The target is a 4'-phosphopantetheinyl transferase domain-containing protein from the yeast Ogataea, and the sequence here may be a single domain of it. Its binding site is mostly helical, with arginines set among hydrophobic side chains.

Target sequence: MSVIAVGTDLHRIGRFAAILARHGLASPHVHRLAARVLHPDRELPGFVRACQQSQLDKCTRALAHSWCVKEALYKTLDTPDQATFAMRHWYKYNHANGRPHVASDSYARHERFLVSLSHDGDYVSSVVVRAHGTN

The starting design is an 87-residue minibinder that meets this site mainly through its strands.

Starting sequence: GVKELLEEIKKYFEKDFDVKSVEEDDDFIHMYAKRGDLRLNIFLLNIDEKIVYFLLDMSSGYADDGEVELEKIIEVLKKFLEEAKKQ

Backbone model:
Amino acid sequence: MSVIAVGTDLHRIGRFAAILARHGLASPHVHRLAARVLHPDRELPGFVRACQQSQLDKCTRALAHSWCVKEALYKTLDTPDQATFAMRHWYKYNHANGRPHVASDSYARHERFLVSLSHDGDYVSSVVVRAHGTN
Amino acid sequence: GVKELLEEIKKYFEKDFDVKSVEEDDDFIHMYAKRGDLRLNIFLLNIDEKIVYFLLDMSSGYADDGEVELEKIIEVLKKFLEEAKKQ
């Protein structure tokens, strides 16, 4: 499997925590923010459930992780795909080999986007590797 | 209103940058602005009477994020640009 591109991003988790705490997890405003970042079918429902259960840490990490991964992902894309990029069109999932990946319903190339996340203190970082598909 | 403010902000960057708006709506804009060494990621979402913002210079890693009143967002963007140019 040959690598096409690598992207990385680093982000402060606490900023999302502050926004969520300020507006409250039941707020329609929190939902509007989440809907701009999270995939509507594959990511947003889980976020909404975590909000309904008052799980601030889970909601915060869901936004911060998705944001960080999708910024890193953007950096791996060719210019035409960057021009049509939206965070909510992409989602993170566990591939059959057990490792996290990102995909989009509208990205049709025979490629894979492998993901790794790391945390230290108030920061999350991500690496996205765009590679040719083998299967 | 907010829609006009976001359009004003987009035009402000378009004067000096090659701007690609990847997504926008009446209360939201996510755009990338490129000029020479500056590669800016700008995410602005209106919530009530405020703007939630995430700003990043992808070339240097310089970033700023927060939430400010509508009338203050242009000042925030100008300070971000000034600091990003120093990197």

All structures and effects on binding described here come from computation, with no experimental measurement behind them. Each mutant is built from and compared with the baseline, meaning the best design so far. Mutations are always in the binder.

With isoleucine in place of Leu45, predicted binding stays about where it is. Either side chain rests against the target's Leu33, which suggests that this hydrophobic spot accepts both shapes. Binder Asp27 loses its salt bridge to target Arg36, at little apparent cost. The baseline keeps leucine.

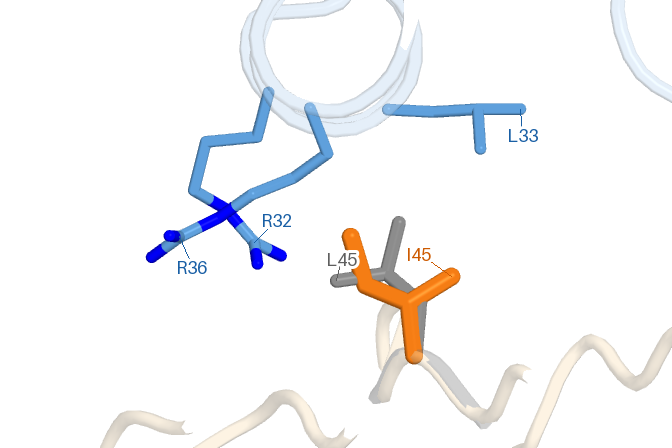
Isoleucine in place of Leu45 near target Arg32, Leu33 and Arg36, with the old side chain gray, the new one orange and target residues blue. These views use one predicted model apiece and draw its polar contacts as dashes; the text counts only contacts that most of the models share.

The mutant with lysine in place of Asp27 and arginine in place of Leu45 is predicted to bind far worse, and no reliable pose emerges. Asp27 pairs with the target's Arg32 and Arg36, while Leu45 covers its Leu33. Both mutations bring positive charge toward an already positive helix, so repulsion is plausible, though their shares cannot be separated.

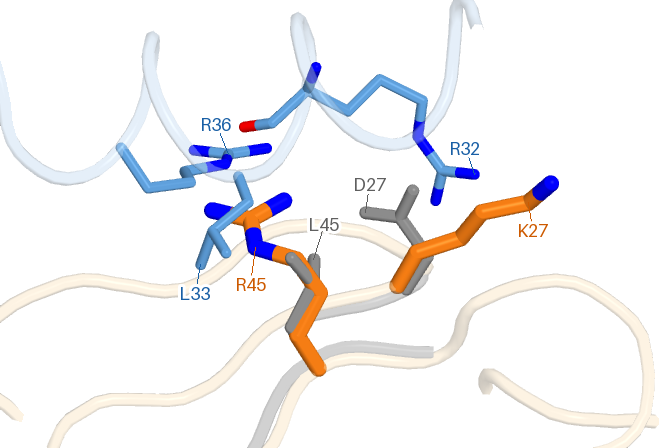
Lysine in place of Asp27 and arginine in place of Leu45, overlaid on the baseline pose near target Arg32, Leu33 and Arg36.

Leucine in place of Glu23, together with glutamine in place of Phe28, appears highly unfavorable to modelled binding. The mutant cannot be placed with confidence. In the baseline, Glu23 forms salt bridges with target Arg36 and Arg88, and Phe28 lies against Arg36. The pair probably strips that arginine of both a countercharge and an aromatic cover.

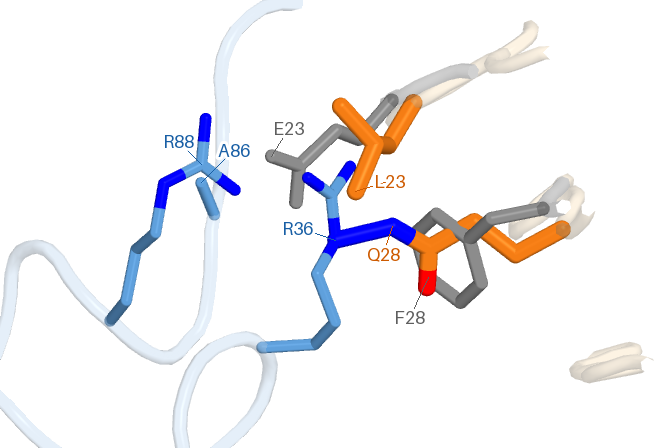
Leucine in place of Glu23 and glutamine in place of Phe28, with target Arg36, Ala86 and Arg88.

For aspartate in place of Asn41 plus asparagine in place of Ile47, the short forecast is much worse, again without a dependable pose. Asn41 hydrogen-bonds to the target's Glu71, which an aspartate would tend to repel. Ile47 sits against the target's His23 and His29, where asparagine offers less nonpolar surface. Either change could be responsible.

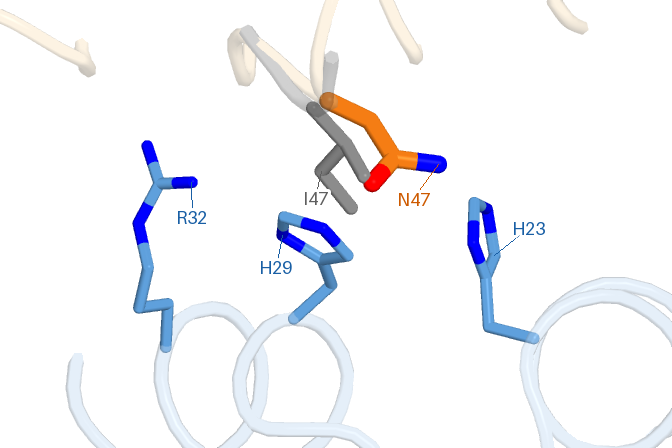
Asparagine in place of Ile47, overlaid on the baseline pose near target His23, His29 and Arg32.

The call for lysine in place of Asp27 with valine in place of Gly66 is that predicted binding is sharply down. The binder's position becomes uncertain. Gly66 only grazes target Arg15, although valine could crowd that spot. Both mutants carrying Lys27 fare badly, which casts suspicion on the charge reversal beside target Arg32 and Arg36 without isolating it.

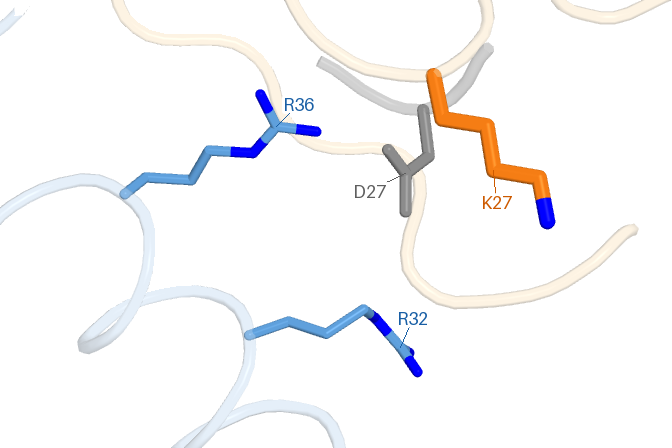
Lysine in place of Asp27, with target Arg32 and Arg36.

With methionine in place of Lys20, the binder is expected to associate more readily than the baseline. The lysine has no lasting contact, and methionine merely brushes target Tyr74, Thr79 and Ala83. Elsewhere, binder Ser21 now meets target Ala83, and binder Phe43 meets target Arg36. The benefit may be indirect, perhaps from shedding a positive charge near a basic surface. Met20 joins the baseline.

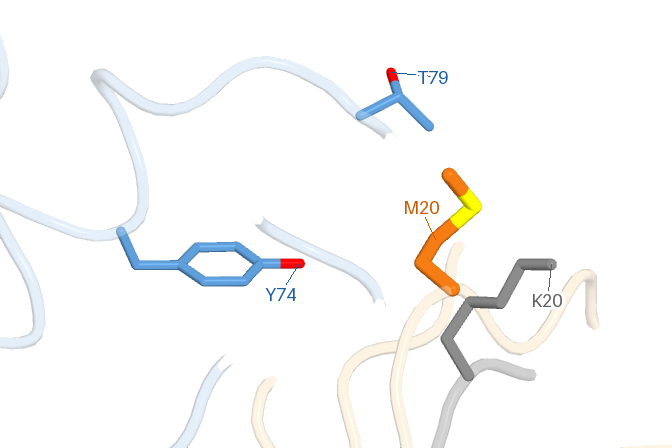
Methionine in place of Lys20, with target Tyr74 and Thr79.

With leucine in place of His30 and glutamine in place of Glu67, computed binding falls steeply and no convincing complex forms. His30 leans on the target's Met87. Glu67 makes a salt bridge to the target's Arg22 and a hydrogen bond to its His23. Glutamine can still hydrogen-bond but lacks the charge, a likely cost, though the leucine may also contribute.

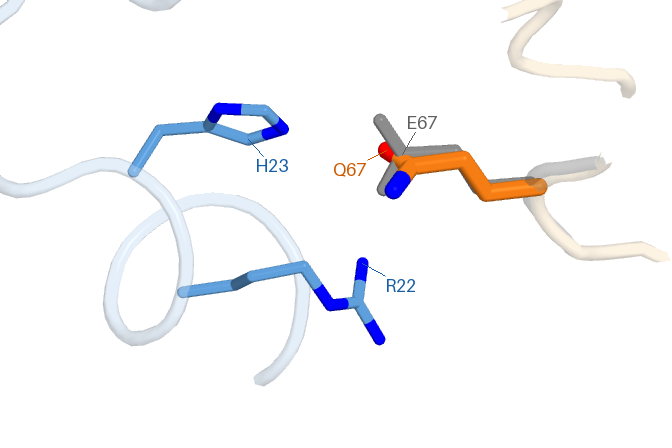
Glutamine in place of Glu67, overlaid on the baseline pose near target Arg22 and His23.

The mutant with phenylalanine in place of Asn46 and aspartate in place of Leu56 is predicted to bind far better. Position 46 hydrogen-bonds to target Arg32 through its backbone both before and after. Leu56 scarcely reaches target Asp9, whereas Asp56 forms a salt bridge with target Arg15. That pairing is the likeliest explanation, though the mutations arrive together and binder Phe43 also gains contact with target Val37. Both are carried forward.

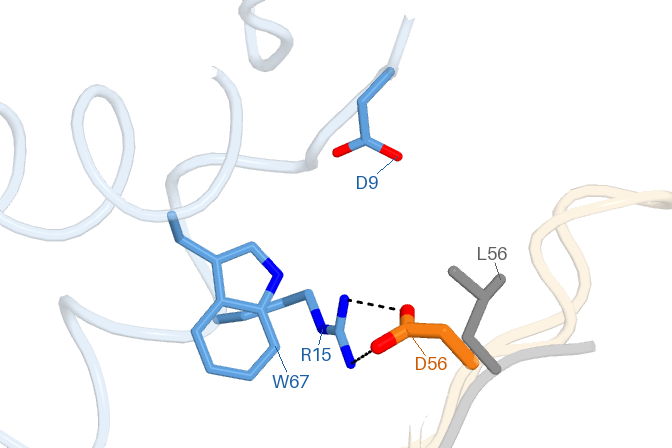
Aspartate in place of Leu56, with target Asp9, Arg15 and Trp67.

Placed in this new baseline, aspartate in place of Tyr32 seems unfavorable to predicted binding. The tyrosine hydrogen-bonds to target Glu71 and lies against Glu71, Tyr74 and Phe85. Aspartate engages only Tyr74, and new polar contacts elsewhere do not make up the difference. A small acid probably suits neither the aromatic patch nor the nearby glutamate, so Tyr32 stays.

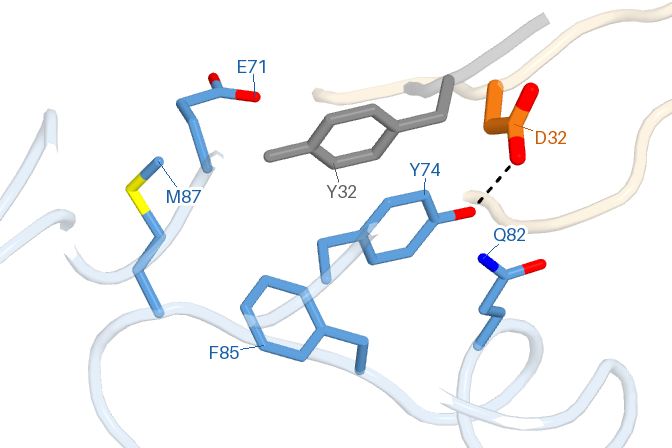
Aspartate in place of Tyr32, with target Glu71, Tyr74, Gln82, Phe85 and Met87.

Asparagine in place of Leu45 with tyrosine in place of Asp65 comes out, in computed terms, much worse. Asn45 still touches target Leu33, but sets a polar amide against a hydrophobic side chain. Tyr65 gains a hydrogen bond to target His11 while giving up the salt bridge to Arg15. Binder Glu23 also loses its bridge to target Arg36. Both mutations plausibly hurt.

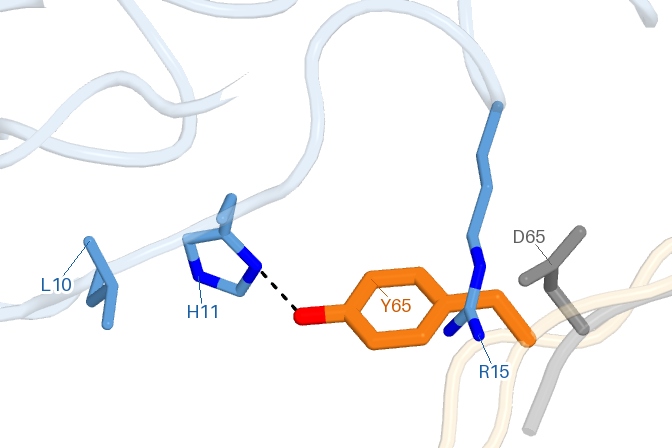
Tyrosine in place of Asp65, with target Leu10, His11 and Arg15.

For leucine in place of Phe28, the call is that modelled binding is far down. Leucine still contacts target Arg36, but binder Phe43 loses touch with both Arg36 and target Val37. A flat ring may cover the arginine and support the neighboring packing in a way that a branched side chain cannot. Since this mutation stands alone, hydrophobicity by itself appears insufficient here.

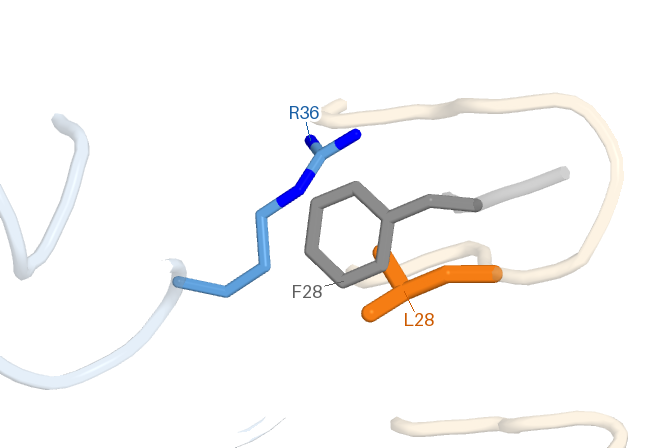
Leucine in place of Phe28, with target Arg36.

With tyrosine in place of Phe28 and aspartate in place of Glu67, the binder is expected to associate less readily than the baseline. Tyr28 remains against target Arg36, although binder Glu23 loses its salt bridge there. Asp67 keeps the bridge to target Arg22 but drops the hydrogen bond to His23, perhaps because it is shorter. These conservative changes carry a cost that cannot be assigned to either alone.

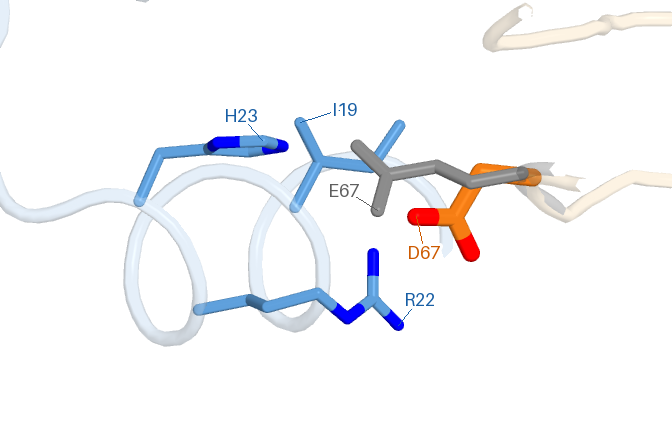
Aspartate in place of Glu67, with target Ile19, Arg22 and His23.

With arginine in place of Asp25, predicted binding goes down. A salt bridge to target Arg36 gives way to a positive charge close to both Arg36 and Arg88, and binder Glu23 loses its own bridge to Arg36. With no other mutation involved, this is the most direct evidence that this part of the site prefers an acid to a base.

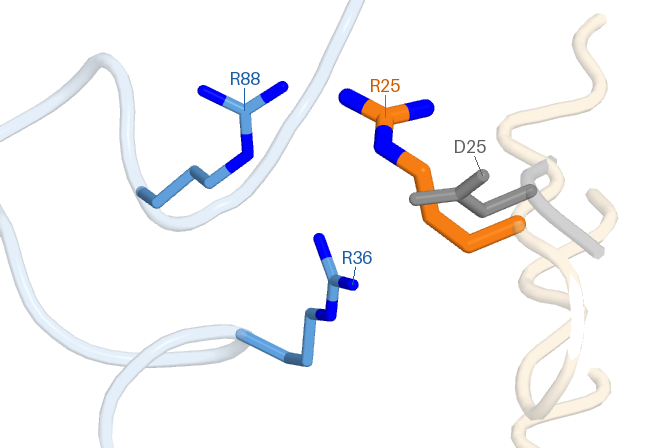
Arginine in place of Asp25, with target Arg36 and Arg88.

The mutant with glycine in place of Phe46 and leucine in place of Phe54 is predicted to bind better. Gly46 preserves the backbone hydrogen bond to target Arg32, and Leu54 touches the same target residues as the phenylalanine: Arg15, Phe16, Ile19 and Trp67. Binder Val52 now reaches target Ile19 and binder Asn41 reaches target Trp67, while binder Tyr32 loses its hydrogen bond to target Glu71. Smaller side chains may let the sheet settle closer, but the contacts do not say which mutation helps. Both enter the baseline.

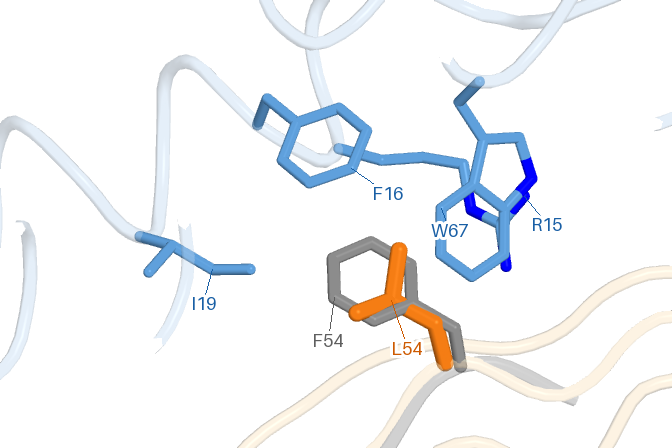
Leucine in place of Phe54, with target Arg15, Phe16, Ile19 and Trp67.

Glutamate in place of Tyr32, combined with glycine in place of Asp56, looks strongly unfavorable to computed binding. Glu32 keeps contact with target Tyr74, loses Phe85 and puts a negative charge near Glu71, echoing the earlier aspartate. Gly56 makes no lasting contact, forfeiting a salt bridge to target Arg15 and a hydrogen bond to target Trp67. Both losses probably count.

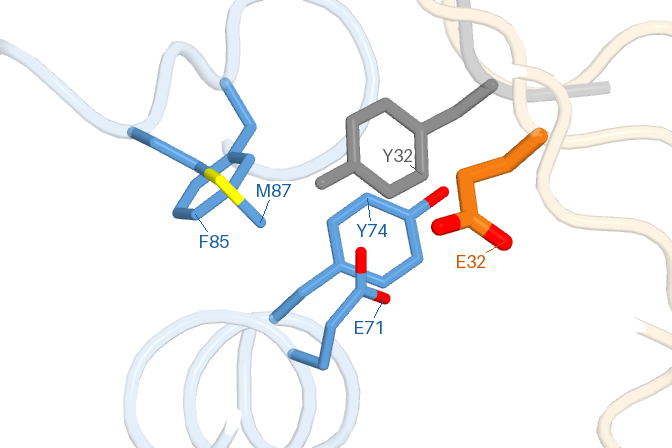
Glutamate in place of Tyr32, with target Glu71, Tyr74, Phe85 and Met87.

For leucine in place of Glu23 with alanine in place of Asp65, the prediction sums up as far worse. Leu23 finds target Ala86 but gives up the salt bridges to Arg36 and Arg88. Ala65 still touches target Arg15 but cannot pair with it or with Arg12. Nonpolar contact seems a poor substitute for charge pairing, although the two effects are not separated.

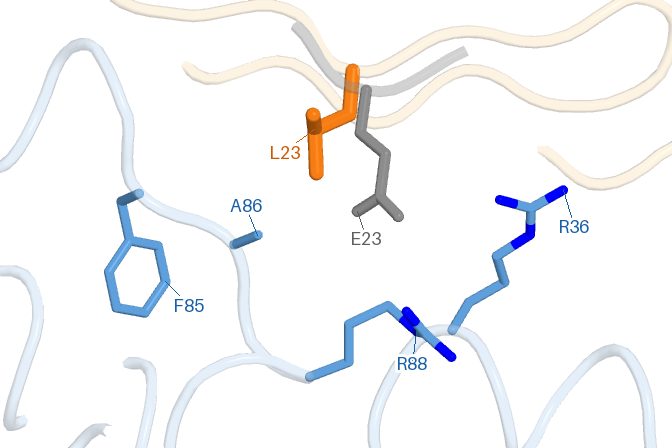
Leucine in place of Glu23, with target Arg36, Phe85, Ala86 and Arg88.

The best design overall has methionine in place of Lys20, glycine in place of Asn46, leucine in place of Phe54 and aspartate in place of Leu56. It is predicted to bind far better than the starting design, and its interface is modelled with confidence.

Final sequence: GVKELLEEIKKYFEKDFDVMSVEEDDDFIHMYAKRGDLRLNIFLLGIDEKIVYLLDDMSSGYADDGEVELEKIIEVLKKFLEEAKKQ

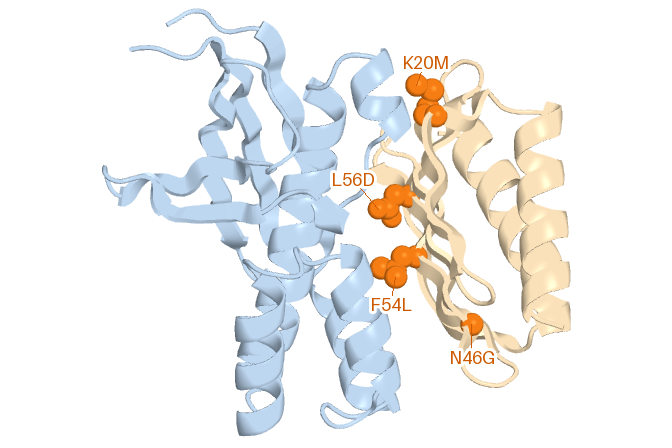
The whole final complex, with the target pale blue, the binder pale orange and side chains that differ from the start as orange spheres.

For this target, the predictions favor a sheet that offers acids to the arginines and nonpolar side chains to the patches between them. Binder Glu23, Asp25 and Asp27 serve the target's Arg32, Arg36 and Arg88. Binder Asp56 and Asp65 serve its Arg15, with Asp65 also reaching Arg12, and binder Glu67 serves its Arg22 and His23. Of these acids, only Asp25 is tested alone.

The favored packing uses phenylalanine at binder position 28 against target Arg36, and tyrosine at 32 against target Tyr74 and Phe85. Leucine or isoleucine suits 45, and leucine is enough at 54. Binder Phe43, never mutated, spans the target's Leu33, Arg36, Val37 and Trp67. Methionine is preferred to lysine at 20, while 46 bonds through its backbone and appears to need no particular side chain.

The predictions argue against positive charge facing the arginines, against neutralizing the acids that pair with them, and against replacing the rings at 28 and 32 with leucine and an acid, respectively. Added negative charge calls for particular care at binder positions 32 and 41, which face the target's Glu71.